Designing a nanobody against pyridoxamine 5'-phosphate oxidase

The target is pyridoxamine 5'-phosphate oxidase from Amycolatopsis: MTKNAPPRPLDETALSAFLAEHTFGALATLKRDGRPHLSTVLYDWDPGTREVRISTTEDRLKVKQLRNNPTASLYVSSADHWKFAVVEGKAELSEVTRTPEGERRLFITLKTDKLYGTALDIA

The starting nanobody, numbered sequentially along the chain: QVQLVESGGGLVQAEGSLRLSCLVSGDTSGYLSIGWYRQAPGKQREFVARINRNDIIAYADSVRGRFTISKDNSKKTLYLQMGSLQPEDTAVYYCRLTMEEIYWGQGTQVTVSS

Computed backbone of the complex, before any changes:
Amino acid sequence: MTKNAPPRPLDETALSAFLAEHTFGALATLKRDGRPHLSTVLYDWDPGTREVRISTTEDRLKVKQLRNNPTASLYVSSADHWKFAVVEGKAELSEVTRTPEGERRLFITLKTDKLYGTALDIA
Amino acid sequence: QVQLVESGGGLVQAEGSLRLSCLVSGDTSGYLSIGWYRQAPGKQREFVARINRNDIIAYADSVRGRFTISKDNSKKTLYLQMGSLQPEDTAVYYCRLTMEEIYWGQGTQVTVSS
């Protein structure tokens, strides 16, 4: 049995490439009592602006929580969970747009304050 | 109500070219990105190319330099221009739109003969 190397930090280039290649993440937002709320989201990553974008509807808990406290984190993992990236930052909410079907839709834009993550190379 | 319909697949010889189209219908005002994925027999569906709503493009390493993604918003159509095709590119190619949900087309077969 080969011993595993310790986890290595990923640099900005590797983290940005990893985020661009994935589409699902766990978004952490804050309840009024400060407890984390987690939700599965589809996202898009813009490496040029270092922003996460999420399309959602106005009635979701994450939207209500972000209106109260814009602090959020996005966690994105590889399928085997040995590589991950975290985007920490503050969210901005777009204006609400009504779809032809009557949905009240908006974008969450998470502006990156800190980007970190590691990979464990399994031999 | 979002629907994606691919076309343009077929049989082509190695080193040949092919252009795929994806016609998009329905309300996509909230979309994040649209792109192409492919699935060869016995393999998992894999990313090929994606363009986001800000026109930022990403390619899988295996197709970079050979494939070009583009869109025509007036025709609500996404394109994949595939050049220097190899037998390894043989797959069903799927259009995918990402919004709050993922929408898939039915796929179009591309077969590259040696």
């Amino acid at each position: 049995m080969t011993k595993n190397a310790p986890p290595r930090p990923l640099d900005e280039t590797a983290l940005s490439a990893f985020l661009a290649e994935h589409t699902f993440g766990a978004l952490a937002t804050l309840k009024r009592d400060g407890r984390p709320h987690l939700s599965t989201v589809l996202y898009d990553w813009d490496p040029g602006t270092r922003e996460v974008r999420i399309s959602t509807t106005e009635d979701r808990l994450k939207v209500k929580q972000l209106r109260n406290n814009p602090t959020a984190s996005l966690y994105v993992s590889s399928a085997d969970h040995w590589k991950f990236a975290v985007v920490e930052g503050k969210a901005e909410l777009s204006e609400v747009t009504r779809t032809p079907e009557g949905e009240r839709r908006l974008f969450i834009t998470l502006k990156t304050d800190k980007l970190y993550g590691t990979a464990l190379d399994i031999a | 109500q979002v629907q994606l319909v691919e076309s343009g697949g077929g049989l082509v010889q190695a080193e040949g070219s092919l252009r795929l189209s994806c016609l998009v219908s329905g309300d996509t005002s909230g979309y994040l990105s649209i792109g192409w994925y492919r699935q060869a027999p016995g393999k998992q569906r894999e990313f090929v190319a994606r363009i986001n709503r800000n026109d930022i493009i990403a390619y899988a390493d295996s197709v970079r330099g050979r494939f070009t993604i583009s869109k025509d918003n007036s025709k609500k159509t996404l394109y994949l221009q595939m050049g220097s095709l190899q037998p390894e590119d043989t797959a069903v190619y799927y259009c995918r739109l990402t919004m709050e949900e993922i929408y898939w087309g039915q796929g179009t077969q591309v077969t590259v003969s040696s």

All structures and binding effects here are computed predictions, not measurements.

Trial 1. What happens when the binder's CDR1 takes L to R at position 32 and S to T at position 33? Prediction: The variant scores far below the parent, the best design so far, and cannot be placed reliably on the target. L32 originally nestles against target Y43, R53, I54, S55 and F107, while S33 only grazes target D44. Arginine may fit poorly in that partly hydrophobic patch, but the two replacements cannot be judged separately.

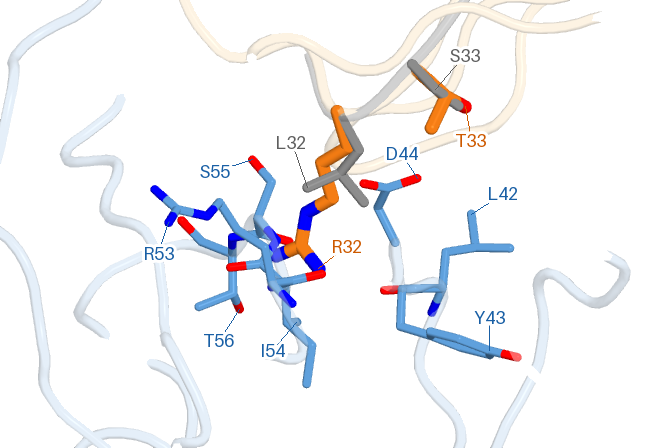
L to R at 32 and S to T at 33, laid onto the parent's pose near target Y43, D44, R53 and S55, with old side chains gray, new ones orange and target residues blue. Throughout, dashed lines are the polar contacts of just the one model drawn; a bond that most other predictions lack is treated as absent in the text.

Trial 2. How does the binder fare with G to N at position 30 in CDR1 and N to G at position 54 in CDR2? Prediction: It scores below the parent. G30 makes a backbone hydrogen bond to target S55, and N54 just brushes target D46 and R53. The variant's pose is too uncertain to show what becomes of those contacts.

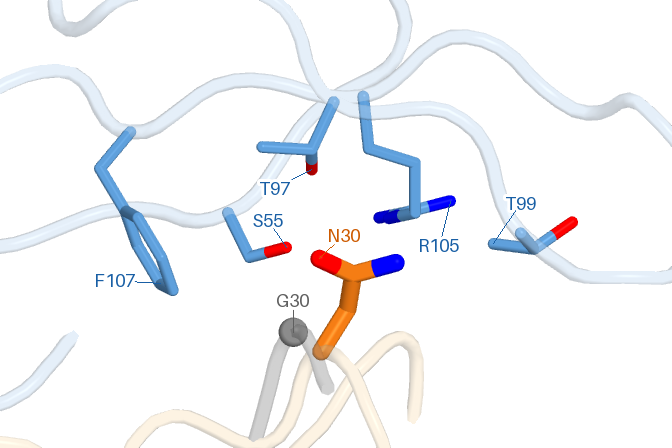
G to N at 30, with target S55, T97, R105 and F107.

Trial 3. What does G to L at binder position 30 do? Prediction: This design scores far above the parent and takes its place. Leucine keeps the backbone hydrogen bond to target S55 and adds contacts with target T97, R105, L106 and F107. It probably fills a largely nonpolar space that glycine leaves empty. Binder E100 also gains a hydrogen bond to the backbone of target T57.

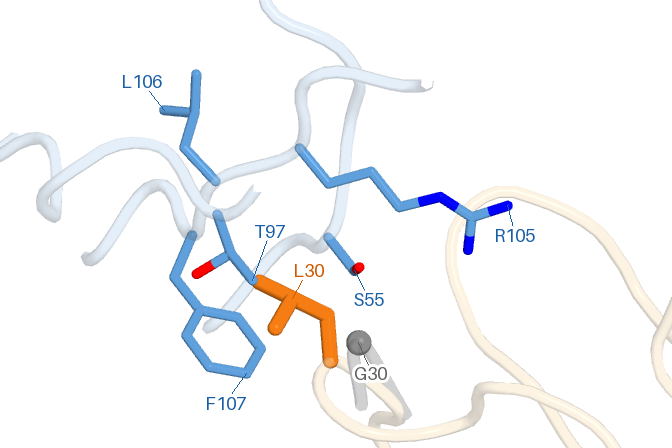
G to L at 30, with target S55, T97, R105, L106 and F107.

Trial 4. What follows from Y to W at position 103, in the binder's CDR3? Prediction: The score falls far below the parent's. Neither ring makes lasting contact with the target. Elsewhere, binder R50 gains a salt bridge to target D44, while binder L32 loses touch with target L42 and D44. The effect may be indirect, and the contacts do not explain its size.

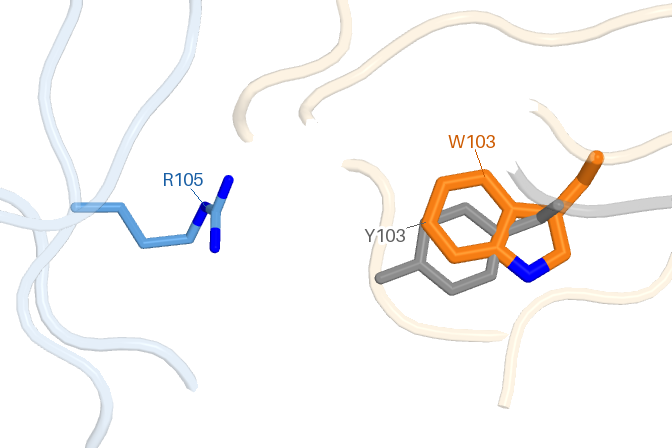
Y to W at 103, with target R105.

Trial 5. How does S to W at binder position 33 compare? Prediction: It scores far below the parent. Tryptophan presses against target D44, which serine hardly reaches, but binder L32 loses target F107 and binder R96 loses a hydrogen bond to target T23. The bulky ring seems to gain its contact by unsettling others.

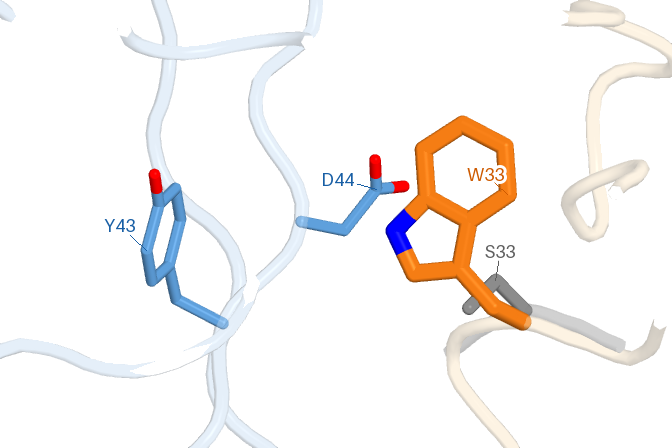
S to W at 33, with target Y43 and D44.

Trial 6. What is the effect of Y to D at position 31, in the binder's CDR1? Prediction: The replacement scores far below the parent. Both side chains only skim target F107. The larger change is at binder E100, which gains contact with target R105 but loses its hydrogen bonds to target T56 and T57. Tyrosine may help hold the binding loops in shape.

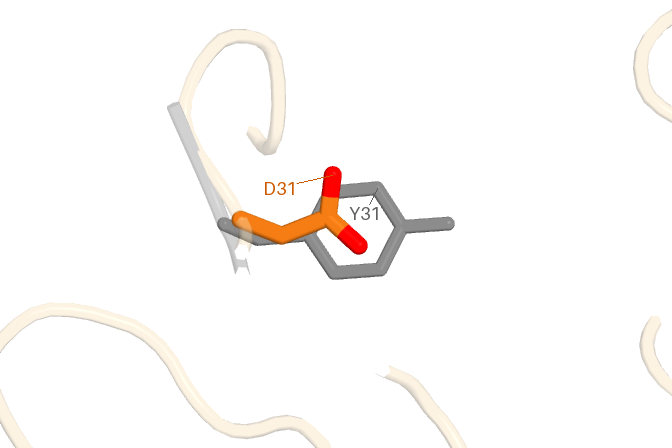
Y to D at 31, with no target residue close enough to draw.

Trial 7. And Y to K at binder position 31? Prediction: Lysine also scores far below the parent, with no dependable pose. Since opposite charges both fare badly, the likelier cause is the loss of tyrosine itself, despite its slight contact with target F107.

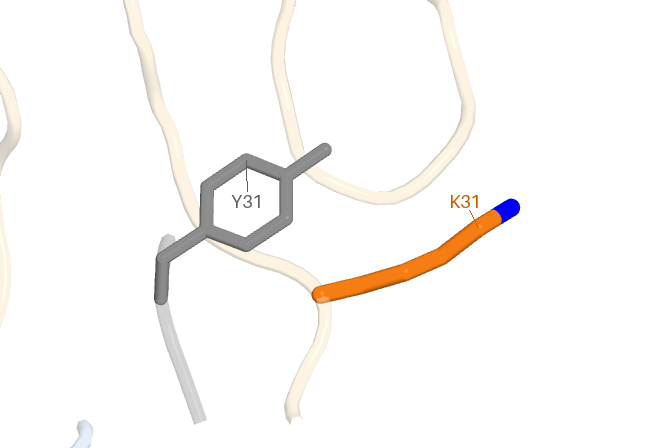
Y to K at 31, laid onto the parent's pose, with no target residue close enough to draw.

Trial 8. What comes of E to P at position 100, in the binder's CDR3? Prediction: The variant scores far below the parent, and its placement is unresolved. E100 lies against target S55 and T56, hydrogen-bonds to T56 and the T57 backbone, and forms a salt bridge with target R60. Proline cannot reproduce that reach, and its ring may force the loop into another shape.

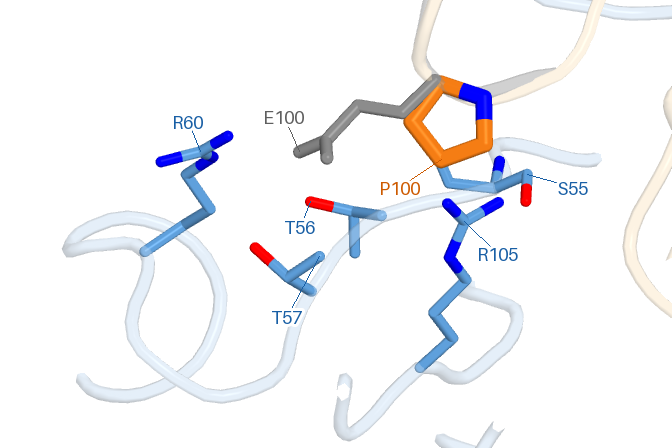
E to P at 100, laid onto the parent's pose near target S55, T56, T57, R60 and R105.

Trial 9. What if I to P at binder position 34 accompanies E to P at position 100? Prediction: The pair scores far below the parent, again without a trustworthy pose. I34, at the end of CDR1, has no stable target contact. Proline at 100 is already costly alone, so little can be learned about position 34.

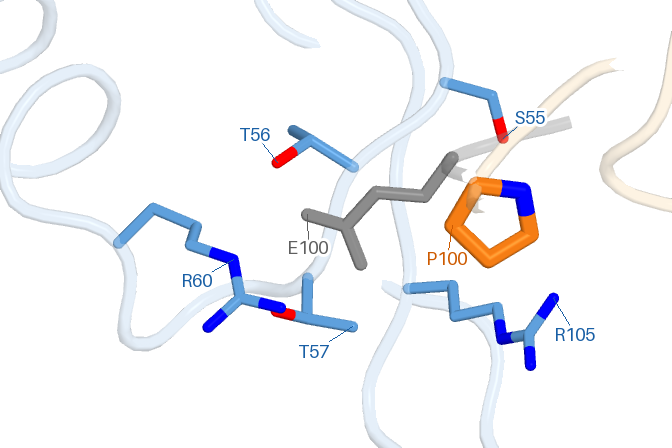
E to P at 100, laid onto the parent's pose near target T56, T57 and R60.

Trial 10. What does L to I at binder position 30 change? Prediction: Isoleucine scores far below the parent's leucine. It keeps the backbone hydrogen bond to target S55 and rests against target S55, R105 and F107, but no longer reaches target T97 or L106. The two side chains are isomers, so the difference probably lies in shape: isoleucine branches closer to the backbone.

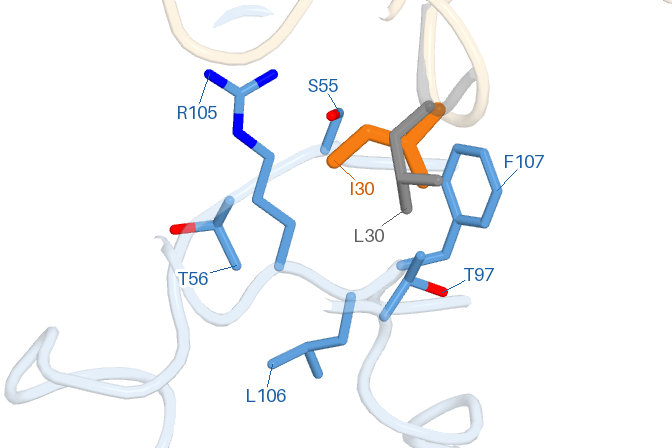
L to I at 30, with target S55, T97, R105, L106 and F107.

Trial 11. How do L to I at binder position 30 and Y to F at position 31 do together? Prediction: They score far below the parent, and no clear binding arrangement emerges. Phenylalanine keeps the ring that grazes target F107 but drops its hydroxyl. With isoleucine already unfavorable on its own, the hydroxyl's value remains unknown.

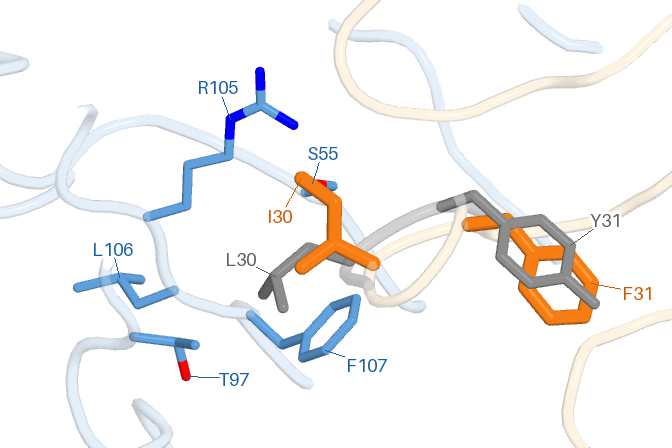
L to I at 30 and Y to F at 31, with target S55, R105, L106 and F107.

Trial 12. What about L to V at position 32 with M to N at position 99, in the binder's CDR1 and CDR3? Prediction: The score lands far below the parent's, with an uncertain pose. L32 now spans target L42 to D44, R53 to S55 and F107, whereas M99 lightly touches target L42, S55 and R105. Valine may be too short for that broad patch, though the polar asparagine could also contribute.

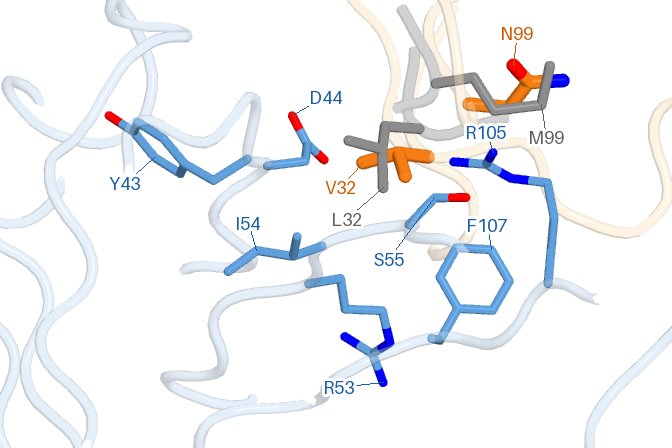
L to V at 32 and M to N at 99, with target Y43, R53, S55, R105 and F107.

Trial 13. How does the binder respond to L to D at position 32 alone? Prediction: It scores far below the parent and finds no convincing pose. Aspartate would put a negative charge among target L42, I54 and F107, close to the acidic D44. Together with the arginine and valine variants, this suggests that the site prefers a nonpolar side chain of leucine's size.

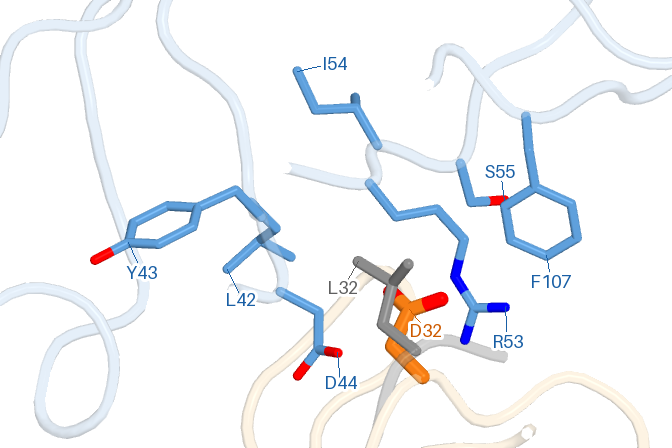
L to D at 32, with target L42, D44, I54 and F107.

Trial 14. What results from A to N at position 58 in the binder's CDR2 and I to L at position 102 in CDR3? Prediction: The pair scores above the parent, and both replacements carry forward. Position 58 has no persistent target contact before or after. Leucine at 102 sits against target F24 and L42, as isoleucine does, while binder L32 and N52 lose some packing. The contacts neither explain the gain nor show which replacement supplies it.

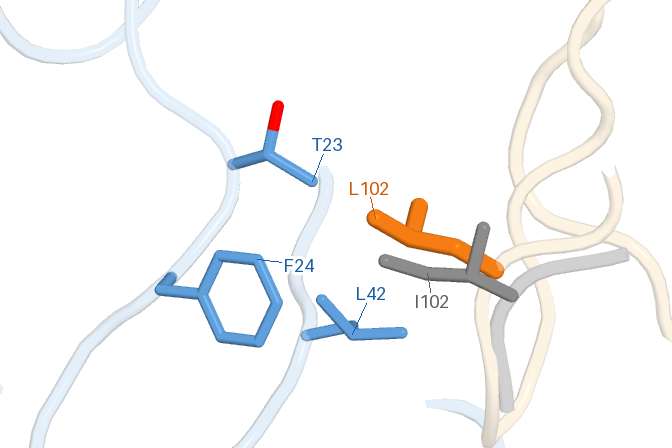
I to L at 102, with target T23, F24 and L42.

Trial 15. What happens with S to Y at binder position 33 and N to Y at position 52, in CDR2? Prediction: This variant scores far below the parent and cannot be positioned with confidence. N52 donates a hydrogen bond to target D44, and S33 sits just within reach of the same residue. Two large rings may crowd this spot, echoing tryptophan at 33.

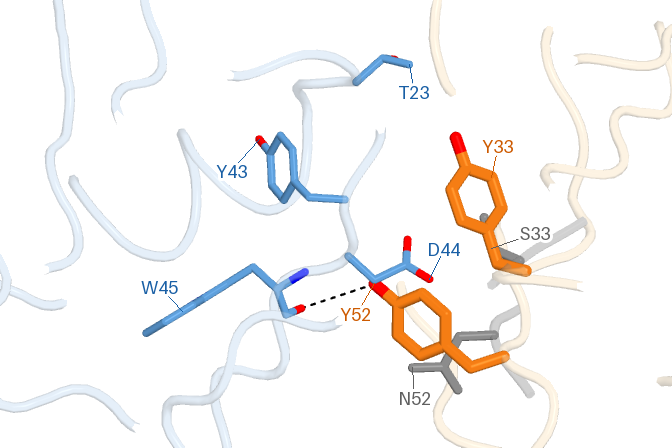
S to Y at 33 and N to Y at 52, with target T23, Y43, D44 and W45.

Trial 16. What does N to G at binder position 54 do by itself? Prediction: Glycine scores below the parent. Asparagine's faint contact with target R53 disappears. Contacts shift elsewhere too: binder I56 gains target P47, but binder L30 loses target L106 and binder E100 loses its hydrogen bond to target T56. A side chain at 54 may help steady the pose.

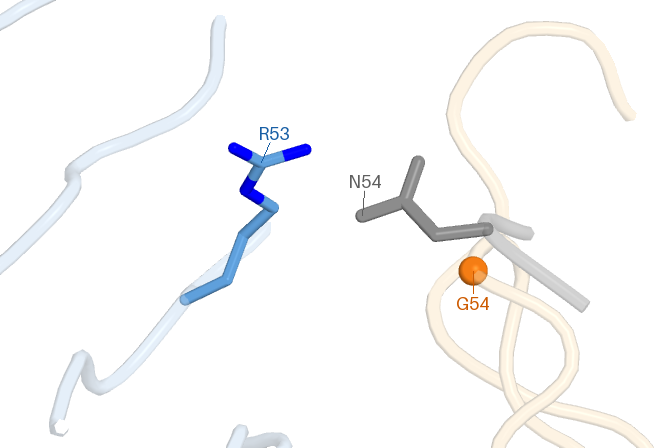
N to G at 54, with target R53.

Trial 17. How does D to H at position 27, in the binder's CDR1, turn out? Prediction: It scores below the parent. Aspartate lies against target T99 and P100, near the like charge of target E101. Histidine removes that charge pairing but loses the contacts, merely brushing E101. The fit against this target loop appears to outweigh any repulsion.

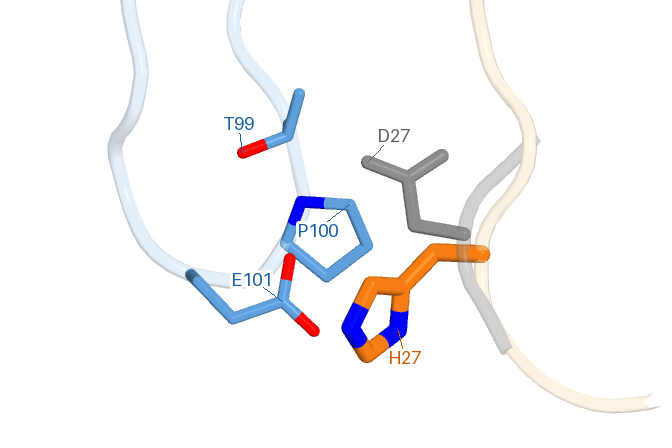
D to H at 27, with target T99, P100 and E101.

Trial 18. What about L to T at binder position 30 with E to L at position 100? Prediction: The design scores about level with the parent, which stays. Threonine keeps the backbone hydrogen bond to target S55 and adds a side-chain one, but gives up target T97 and L106. Leucine at 100 trades glutamate's hydrogen bonding and salt bridges for packing against target S55, T56, T57 and R105. Binder D27 gains a salt bridge and a backbone hydrogen bond to target R105. Gains and losses may cancel, and glutamate is evidently not indispensable in this combination.

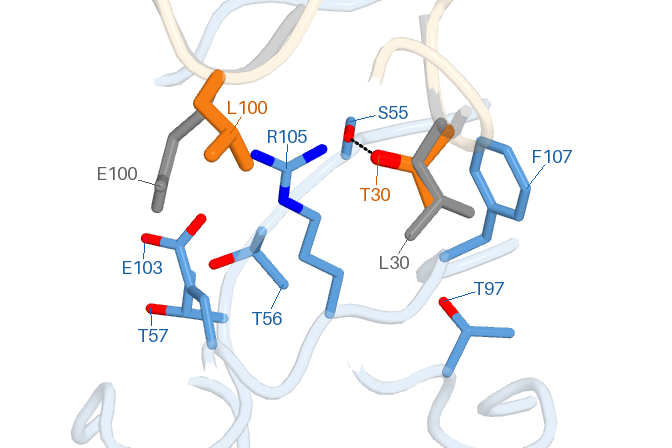
L to T at 30 and E to L at 100, with target S55, T56, T57, R105 and F107.

Trial 19. What is the effect of N to E at binder position 54? Prediction: Glutamate scores above the parent and is kept. Where asparagine only grazes target R53, it forms a salt bridge. That attraction plausibly outweighs the nearby negative charges of target D44 and D46, the closer approach of binder R53 to target R53, and the lost hydrogen bond from binder R96 to target T23.

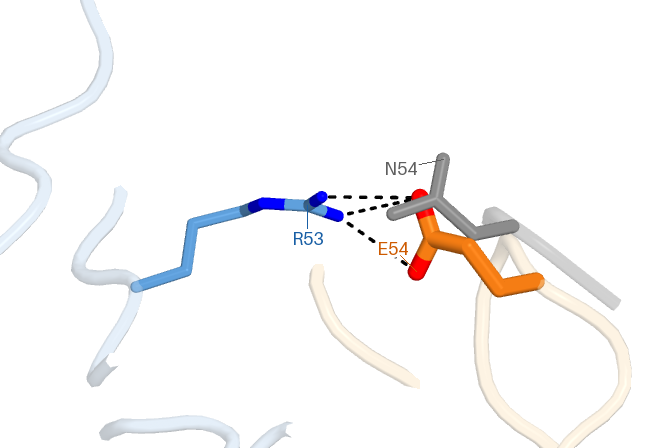
N to E at 54, with target R53.

The best design comes from trial 19. It carries G to L at 30, N to E at 54, A to N at 58 and I to L at 102, and it scores far above the starting nanobody, with a confidently predicted interface.

Its sequence: QVQLVESGGGLVQAEGSLRLSCLVSGDTSLYLSIGWYRQAPGKQREFVARINREDIINYADSVRGRFTISKDNSKKTLYLQMGSLQPEDTAVYYCRLTMEELYWGQGTQVTVSS

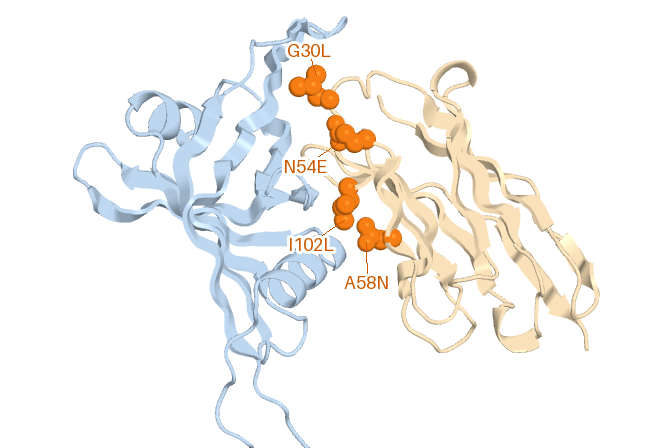
The final complex, with the target pale blue, the binder pale orange and side chains that differ from the start as orange spheres.

For this target, the predictions favor leucines at binder positions 30 and 32. L30 fills the space by target T97, R105, L106 and F107 while its backbone bonds to S55, and L32 covers the neighboring strand surface. Binder L102 and T98 extend the contact over target L42, with L102 also reaching F24.

Around that core, the predictions favor polar partners: binder E54 for target R53, binder N52 for target D44, and binder D27 against target T99 and P100. Binder E100 engages target T56, T57 and R60, although leucine there holds level when paired with threonine at 30.

They disfavor isoleucine at 30, charges at 31 or 32, bulky rings at 33, histidine at 27, glycine at 54 and proline at 100. They also favor keeping binder Y31 and Y103, which hardly meet the target yet are costly to change in the ways tried.